Student: The target is a thioredoxin domain-containing protein from Pseudomonas, or possibly one domain of it: MTLQSVDASTFEAVVLKSSVPVIVLFSDESKKSSKNMTSSLETAAEDQGSKIKVVNKALDKSGPIEKNPAYDVQSAPTTLFFKNGKLERTIVGFYNYSDVFKAWVDELAKA

The starting binder is a nanobody: QVQLQESGGGLVQAGGSLRLSCAASGNIDEDIPLGWYRQAPGKEREFVAAIEYSGRAYYADSVKGRFTISRDNAKNTVYLQMNSLKPEDTAVYYCASGNQEYWGQGTQVTVSS

Predicted complex (target, then binder):
């Protein structure tokens, strides 16, 4: 299952103005850990269904989203959780969709 | 590099208690929880408990109410207090990072009936 992609021009509409919580993966296709985190987030999207939206953004270290001081995304994979336009959690690195990470996603998905 | 060292395992009768410790050293990221996994002979390794730097804890259903995880951030040490132990809790207990990147050597816990 391929995650929907966003870029700097679509980020506000797709992520910040979403009516459901959004998980954003900042990714780099050349890194194994980023590919592994993509797989974990695909599993999370399947598990949570319509309760959340999960999207991918190719990491652009000099981009306006990544350089925003509130987000400050410096590496891939980095995962940001948004709810009602607010950043709720920052996760750096790869996590399997199980145990603690699944608990974080379950928490985000609650109404 | 992160190093995790467990201690506190041993032999205990059913209904008894043990306290495991995990000393963490190296450049551990405060955003990565630390925790415990266990593996009984012939079984897959399973999650037991984890704790964030903030003190927020997570537990497997099989140990809720019996085990308590805590941490002393000044000592970079995580503890697992195991009460009301059952023979089913017999396993090698591993300290691990929540993303499972770092693992300790394991400490044996044996609960006799």
């Amino acid at each position: 299952m391929t995650l929907q992609s966003v870029d700097a021009s679509t980020f506000e509409a797709v992520v910040l103005k979403s009516s459901v919580p959004v998980i954003v993966l900042f990714s780099d296709e050349s890194k194994k850990s980023s590919k592994n985190m993509t797989s974990s987030l695909e599993t999370a999207a399947e598990d949570q269904g319509s309760k959340i939206k999960v999207v991918n953004k190719a990491l652009d270290k000099s981009g306006p989203i990544e350089k925003n001081p509130a987000y400050d995304v410096q590496s891939a994979p980095t995962t940001l959780f948004f709810k009602n336009g607010k950043l709720e959690r920052t996760i750096v690195g790869f996590y399997n969709y199980s145990d603690v990470f699944k608990a974080w996603v379950d928490e985000l998905a609650k109404a | 590099q992160v190093q995790l060292q467990e201690s506190g395992g041993g032999l205990v009768q059913a209904g008894g208690s043990l306290r495991l410790s995990c000393a963490a050293s190296g450049n551990i990221d405060e955003d990565i929880p630390l925790g415990w996994y266990r593996q009984a002979p012939g079984k897959e390794r399973e999650f037991v408990a984890a704790i964030e730097y903030s003190g927020r804890a997570y537990y497997a259903d099989s140990v809720k109410g019996r085990f308590t995880i805590s941490r002393d951030n000044a000592k970079n040490t995580v503890y697992l207090q195991m009460n009301s132990l059952k023979p089913e809790d017999t396993a090698v207990y591993y300290c691990a990072s929540g993303n499972q990147e770092y693992w300790g050597q394991g400490t044996q816990v044996t609960v006799s009936s």

Where do they meet?

Tutor: The site comprises the target's helical V100, A103, W104 and E107, strand residue R89, and loop residues F94, Y95, N96, S98 and D99. Numbering runs sequentially along each chain, not by an antibody scheme. Every structure and outcome here is computed, with no measurement behind it.

Student: What does G98A do, in the binder's CDR3?

Tutor: G98 only grazes the target's Y95. With alanine, computed binding goes down, and the mutant has no reliable placement on the target. So faint a contact does not explain why. Glycine stays.

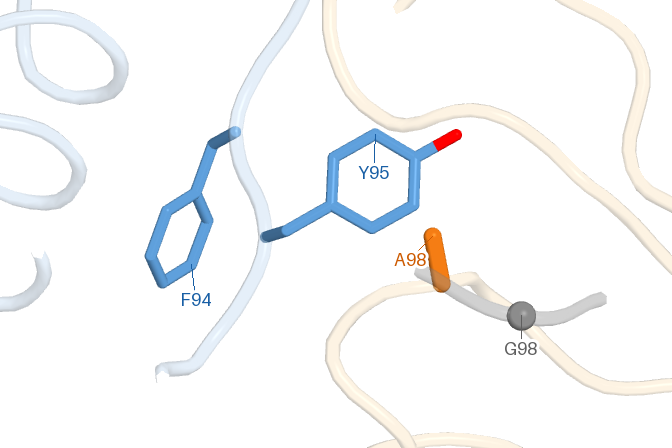
G98A near the target's F94 and Y95, with the old side chain gray, the new one orange and target residues blue. Throughout, dashed lines are the polar contacts of just the one model drawn; the text follows the consensus of the predictions, so the two can differ.

Student: And E30R, in CDR1?

Tutor: E30 makes no lasting contact with the target. The change is predicted to be advantageous, and this mutant becomes the parent sequence. R30 makes no lasting contact either, though the binder's Y58 now rests against the target's W104. The benefit may be indirect, and its cause is unclear.

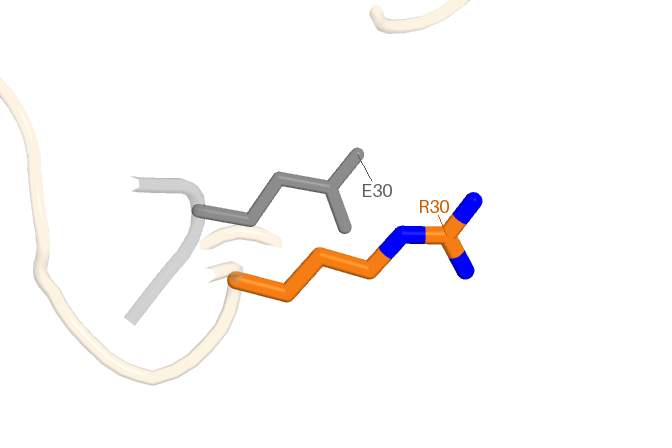
E30R, with no target residue near enough to draw.

Student: What about Y58W, in CDR2?

Tutor: Y58 lies against the target's V100, A103 and W104, and hydrogen-bonds to W104. The modelled interface deteriorates. Tryptophan touches the same residues without the hydrogen bond, and its larger ring may fit less comfortably. The parent sequence keeps tyrosine.

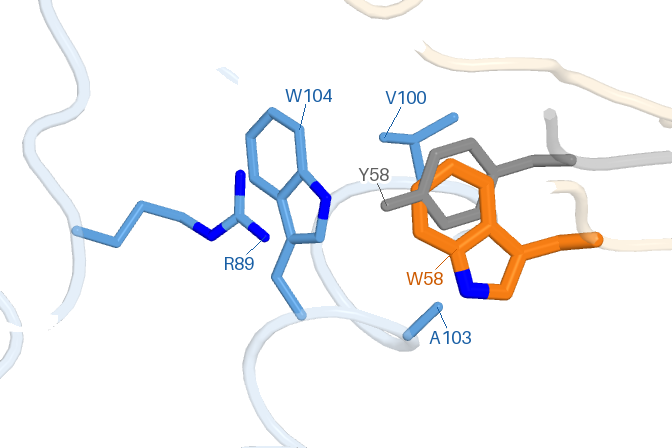
Y58W beside the target's R89, V100, A103 and W104.

Student: How does Y58E fare?

Tutor: This swaps the ring covering the target's V100, A103 and W104 for a carboxylate. Computed binding falls sharply, and no dependable binding arrangement emerges. Burying a charge against that nonpolar patch is probably costly.

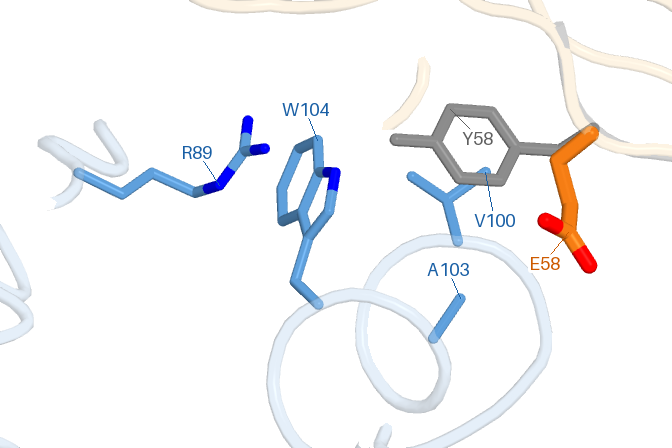
Y58E, overlaid on the parent's pose, with the target's R89, V100, A103 and W104.

Student: And Y58N?

Tutor: A neutral amide takes over from the tyrosine on that same patch. It is predicted to be severely damaging, again leaving the binder's placement uncertain. Charge alone therefore seems not to be the problem, and the patch probably needs nonpolar cover.

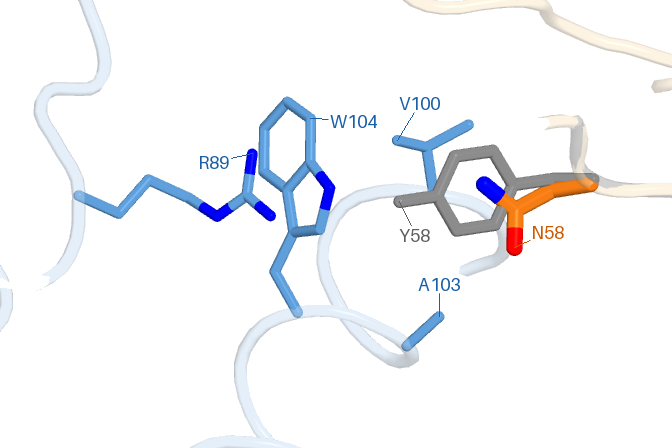
Y58N, superimposed on the parent's pose, with the target's R89, V100, A103 and W104.

Student: What happens with E52H, also in CDR2?

Tutor: E52 forms a salt bridge with the target's R89, and both touches and hydrogen-bonds to W104. The modelled interface deteriorates badly, with no trustworthy pose. Histidine can hydrogen-bond, but lacks the negative charge that likely anchors this position to the arginine. Glutamate stays.

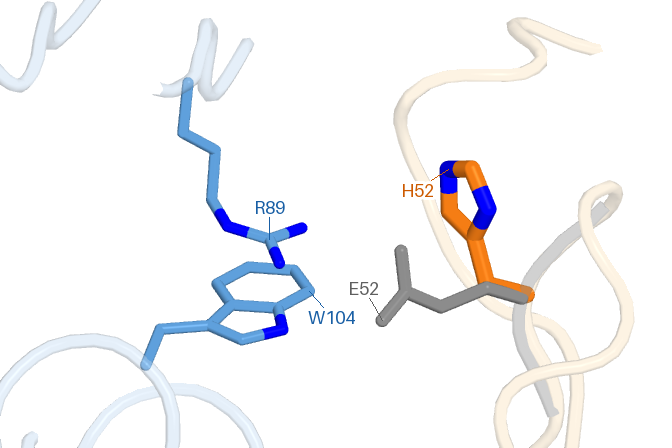
E52H, laid over the parent's pose, with the target's R89 and W104.

Student: What does Y58I give?

Tutor: The parent sequence still has tyrosine against the target's V100, A103 and W104, with its hydrogen bond to W104. Computed binding goes up, and isoleucine is carried forward. I58 nestles against V100 and A103 and gives up W104 altogether, so that hydrogen bond is dispensable. A compact, branched hydrocarbon seems to suit these small nonpolar residues better than a ring.

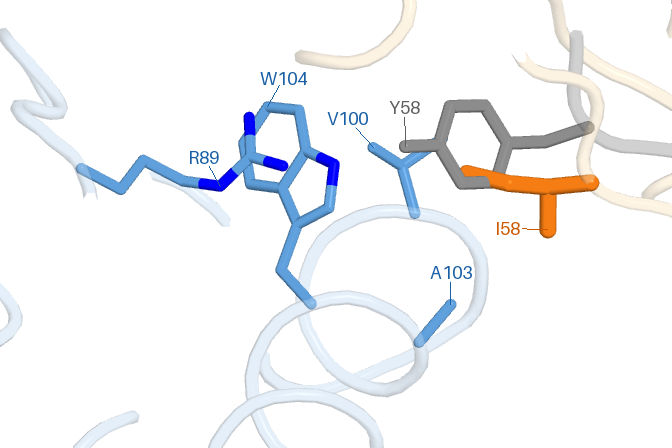
Y58I among the target's R89, V100, A103 and W104.

Student: Back in CDR3, what about G98L?

Tutor: G98 now brushes both Y95 and V100 of the target. Leucine is predicted to be very damaging, and the mutant finds no convincing pose. There may be too little room for so large a side chain.

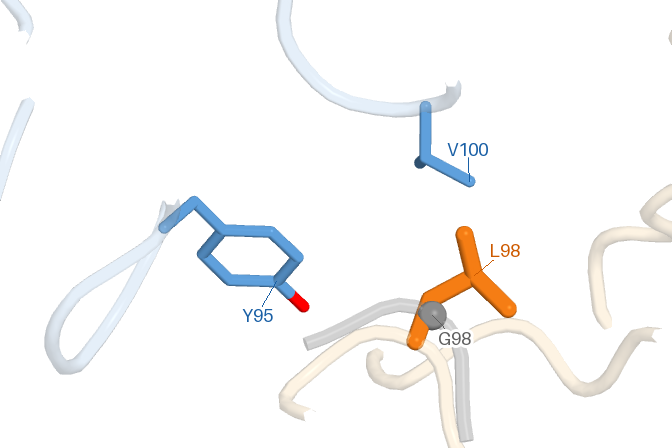
G98L, overlaid on the parent's pose, with the target's Y95 and V100.

Student: And G98A, on the present parent sequence?

Tutor: It replaces the same glycine, lightly touching the target's Y95 and V100. The modelled interface improves, and A98 joins the parent sequence. Its methyl group sits against V100, plausibly filling a small gap. The same change was unfavorable before E30R and Y58I, so its value depends on the background, though which of those matters is unresolved.

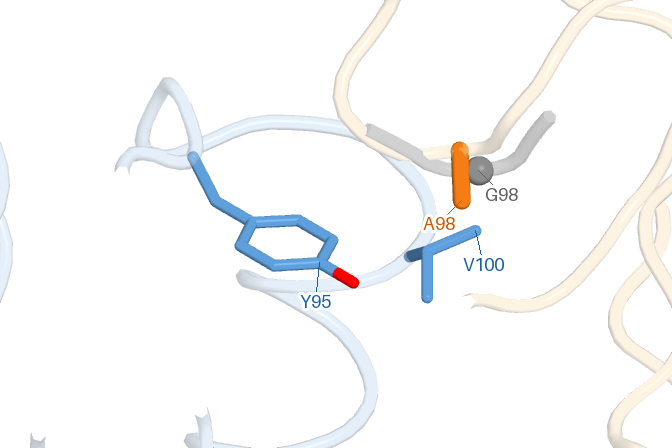
G98A next to the target's Y95 and V100.

Student: What follows from A98N?

Tutor: A98 rests against the target's V100. Computed binding drops steeply, and the complex cannot be modelled with confidence. Asparagine is larger and polar, probably a poor match for a tight space beside valine. Alanine is retained.

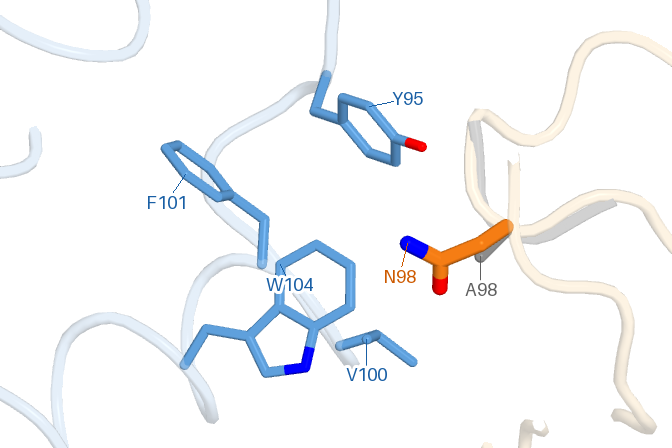
A98N with the target's Y95, V100, F101 and W104.

Student: How about E52Y?

Tutor: This exchanges the glutamate linked to the target's R89 and W104 for an aromatic side chain. The change is predicted to be highly damaging, with no settled placement. Tyrosine cannot restore the salt bridge, and its bulk may crowd W104.

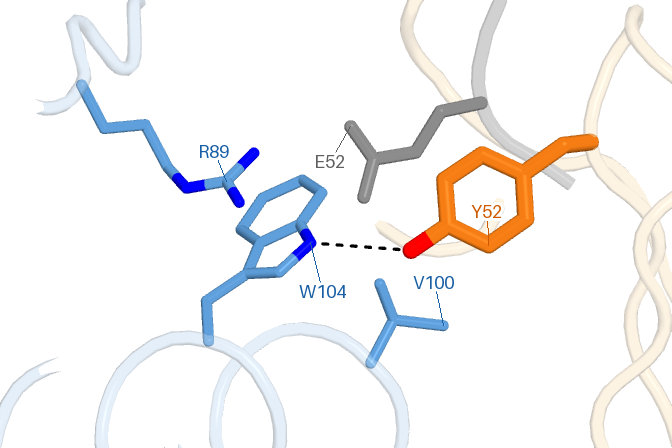
E52Y near the target's R89, V100 and W104.

Student: What does Q100H do, in the binder's CDR3?

Tutor: Q100 just skims the target's D99. Computed binding goes up, making this the parent sequence. H100 hydrogen-bonds to the target's N96 and D99, while the binder's framework Y37 gains contact and a hydrogen bond with D99. The rigid imidazole, able to donate and accept hydrogen bonds, may help organize this polar edge of the site.

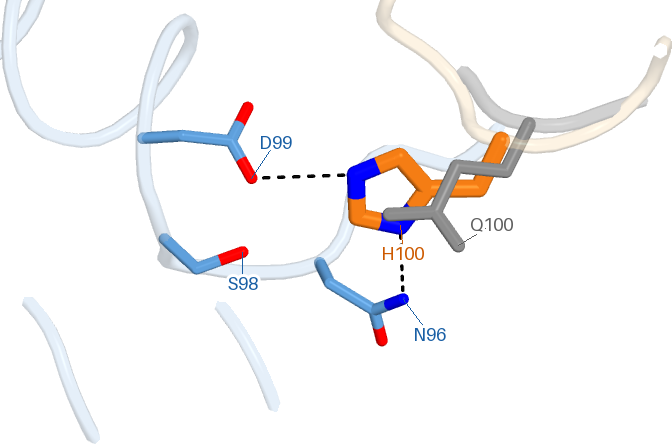
Q100H beside the target's N96, S98 and D99.

Student: And P33L, in CDR1?

Tutor: P33 leans against the target's W104. The modelled interface deteriorates markedly, so proline stays. Leucine still reaches W104, but the binder's H100 loses its hydrogen bond to the target's N96. Proline's compact, rigid ring may hold the binder in a way that supports contacts elsewhere.

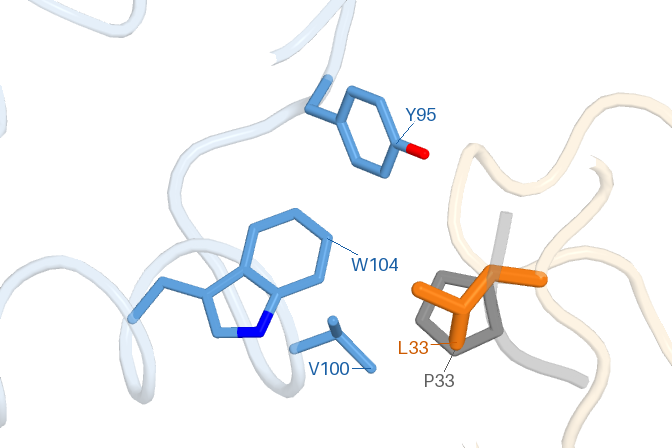
P33L with the target's Y95, V100 and W104.

Student: What is the effect of I58S?

Tutor: I58 covers the target's V100 and A103. Computed binding goes far down, and no credible pose remains. Small, polar serine presumably leaves that patch poorly covered, in keeping with the glutamate and asparagine mutants.

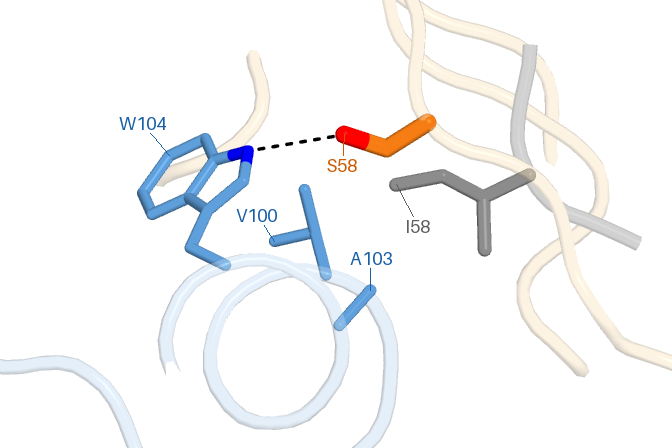
I58S facing the target's V100, A103 and W104.

Student: What about P33K?

Tutor: Lysine replaces the proline resting on the target's W104. This is predicted to be strongly damaging, and the binder's position becomes uncertain. Like leucine, lysine sacrifices the compact ring, and it also brings a charge to a largely nonpolar surface, which may compound the cost.

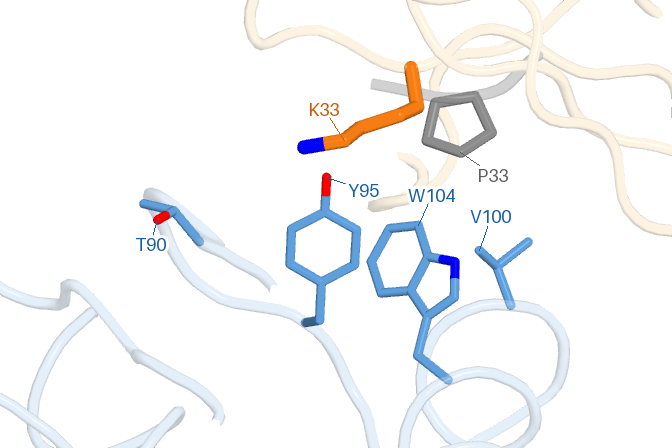
P33K among the target's T90, Y95, V100 and W104.

Student: And E52K?

Tutor: It reverses the charge of the residue that pairs with the target's R89 and hydrogen-bonds to W104. The modelled interface deteriorates drastically, without a reliable pose. Lysine probably repels R89, and like histidine and tyrosine it removes the carboxylate. The parent sequence is unchanged.

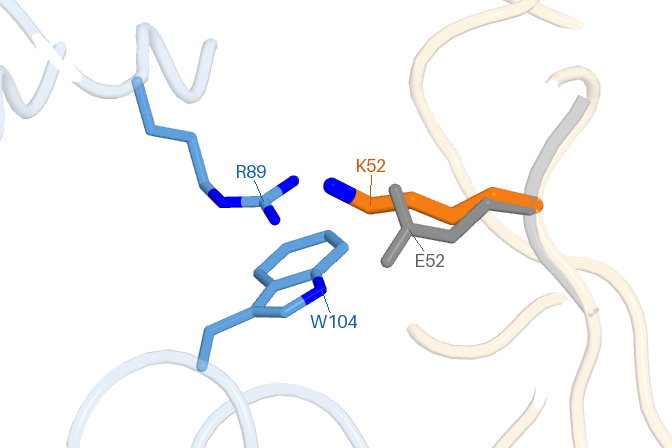
E52K, superimposed on the parent's pose, with the target's R89 and W104.

Student: Which design comes out best overall?

Tutor: The one carrying E30R, Y58I, G98A and Q100H. Its computed binding is far above that of the start, and its interface is confidently predicted. Its sequence is: QVQLQESGGGLVQAGGSLRLSCAASGNIDRDIPLGWYRQAPGKEREFVAAIEYSGRAIYADSVKGRFTISRDNAKNTVYLQMNSLKPEDTAVYYCASANHEYWGQGTQVTVSS

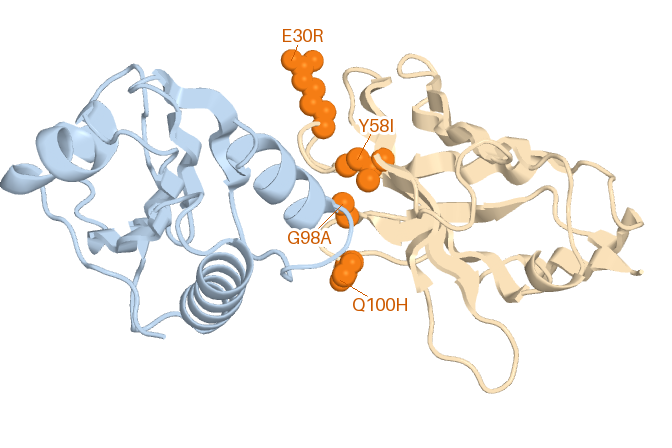
The whole final complex, with the target pale blue, the binder pale orange and side chains differing from the start as orange spheres.

Student: So what does this target want from a binder?

Tutor: The predictions favor a closely fitted nonpolar center with polar anchors around it. In the center, the binder's I58 covers the target's V100 and A103, A98 meets V100, and P33 meets W104. That suggests a compact hydrophobic side chain at 58, proline at 33, and something very small at 98, where alanine helps only in the later background.

Around them, the predictions favor glutamate at binder position 52 for the target's R89 and W104, and histidine at 100 for the target's N96 and D99. Arginine is preferred to glutamate at 30, for unclear reasons.

Other binder residues contribute contacts but are never varied. Y37 hydrogen-bonds to the target's D99, F47 lies against D99 and V100, N99 touches Y95, and R56 forms a salt bridge with E107 despite sitting near the positive R89.

The predictions argue against polar residues or tryptophan at binder position 58, side chains larger than alanine at 98, long replacements for P33, and above all any loss of the negative charge facing the target's R89.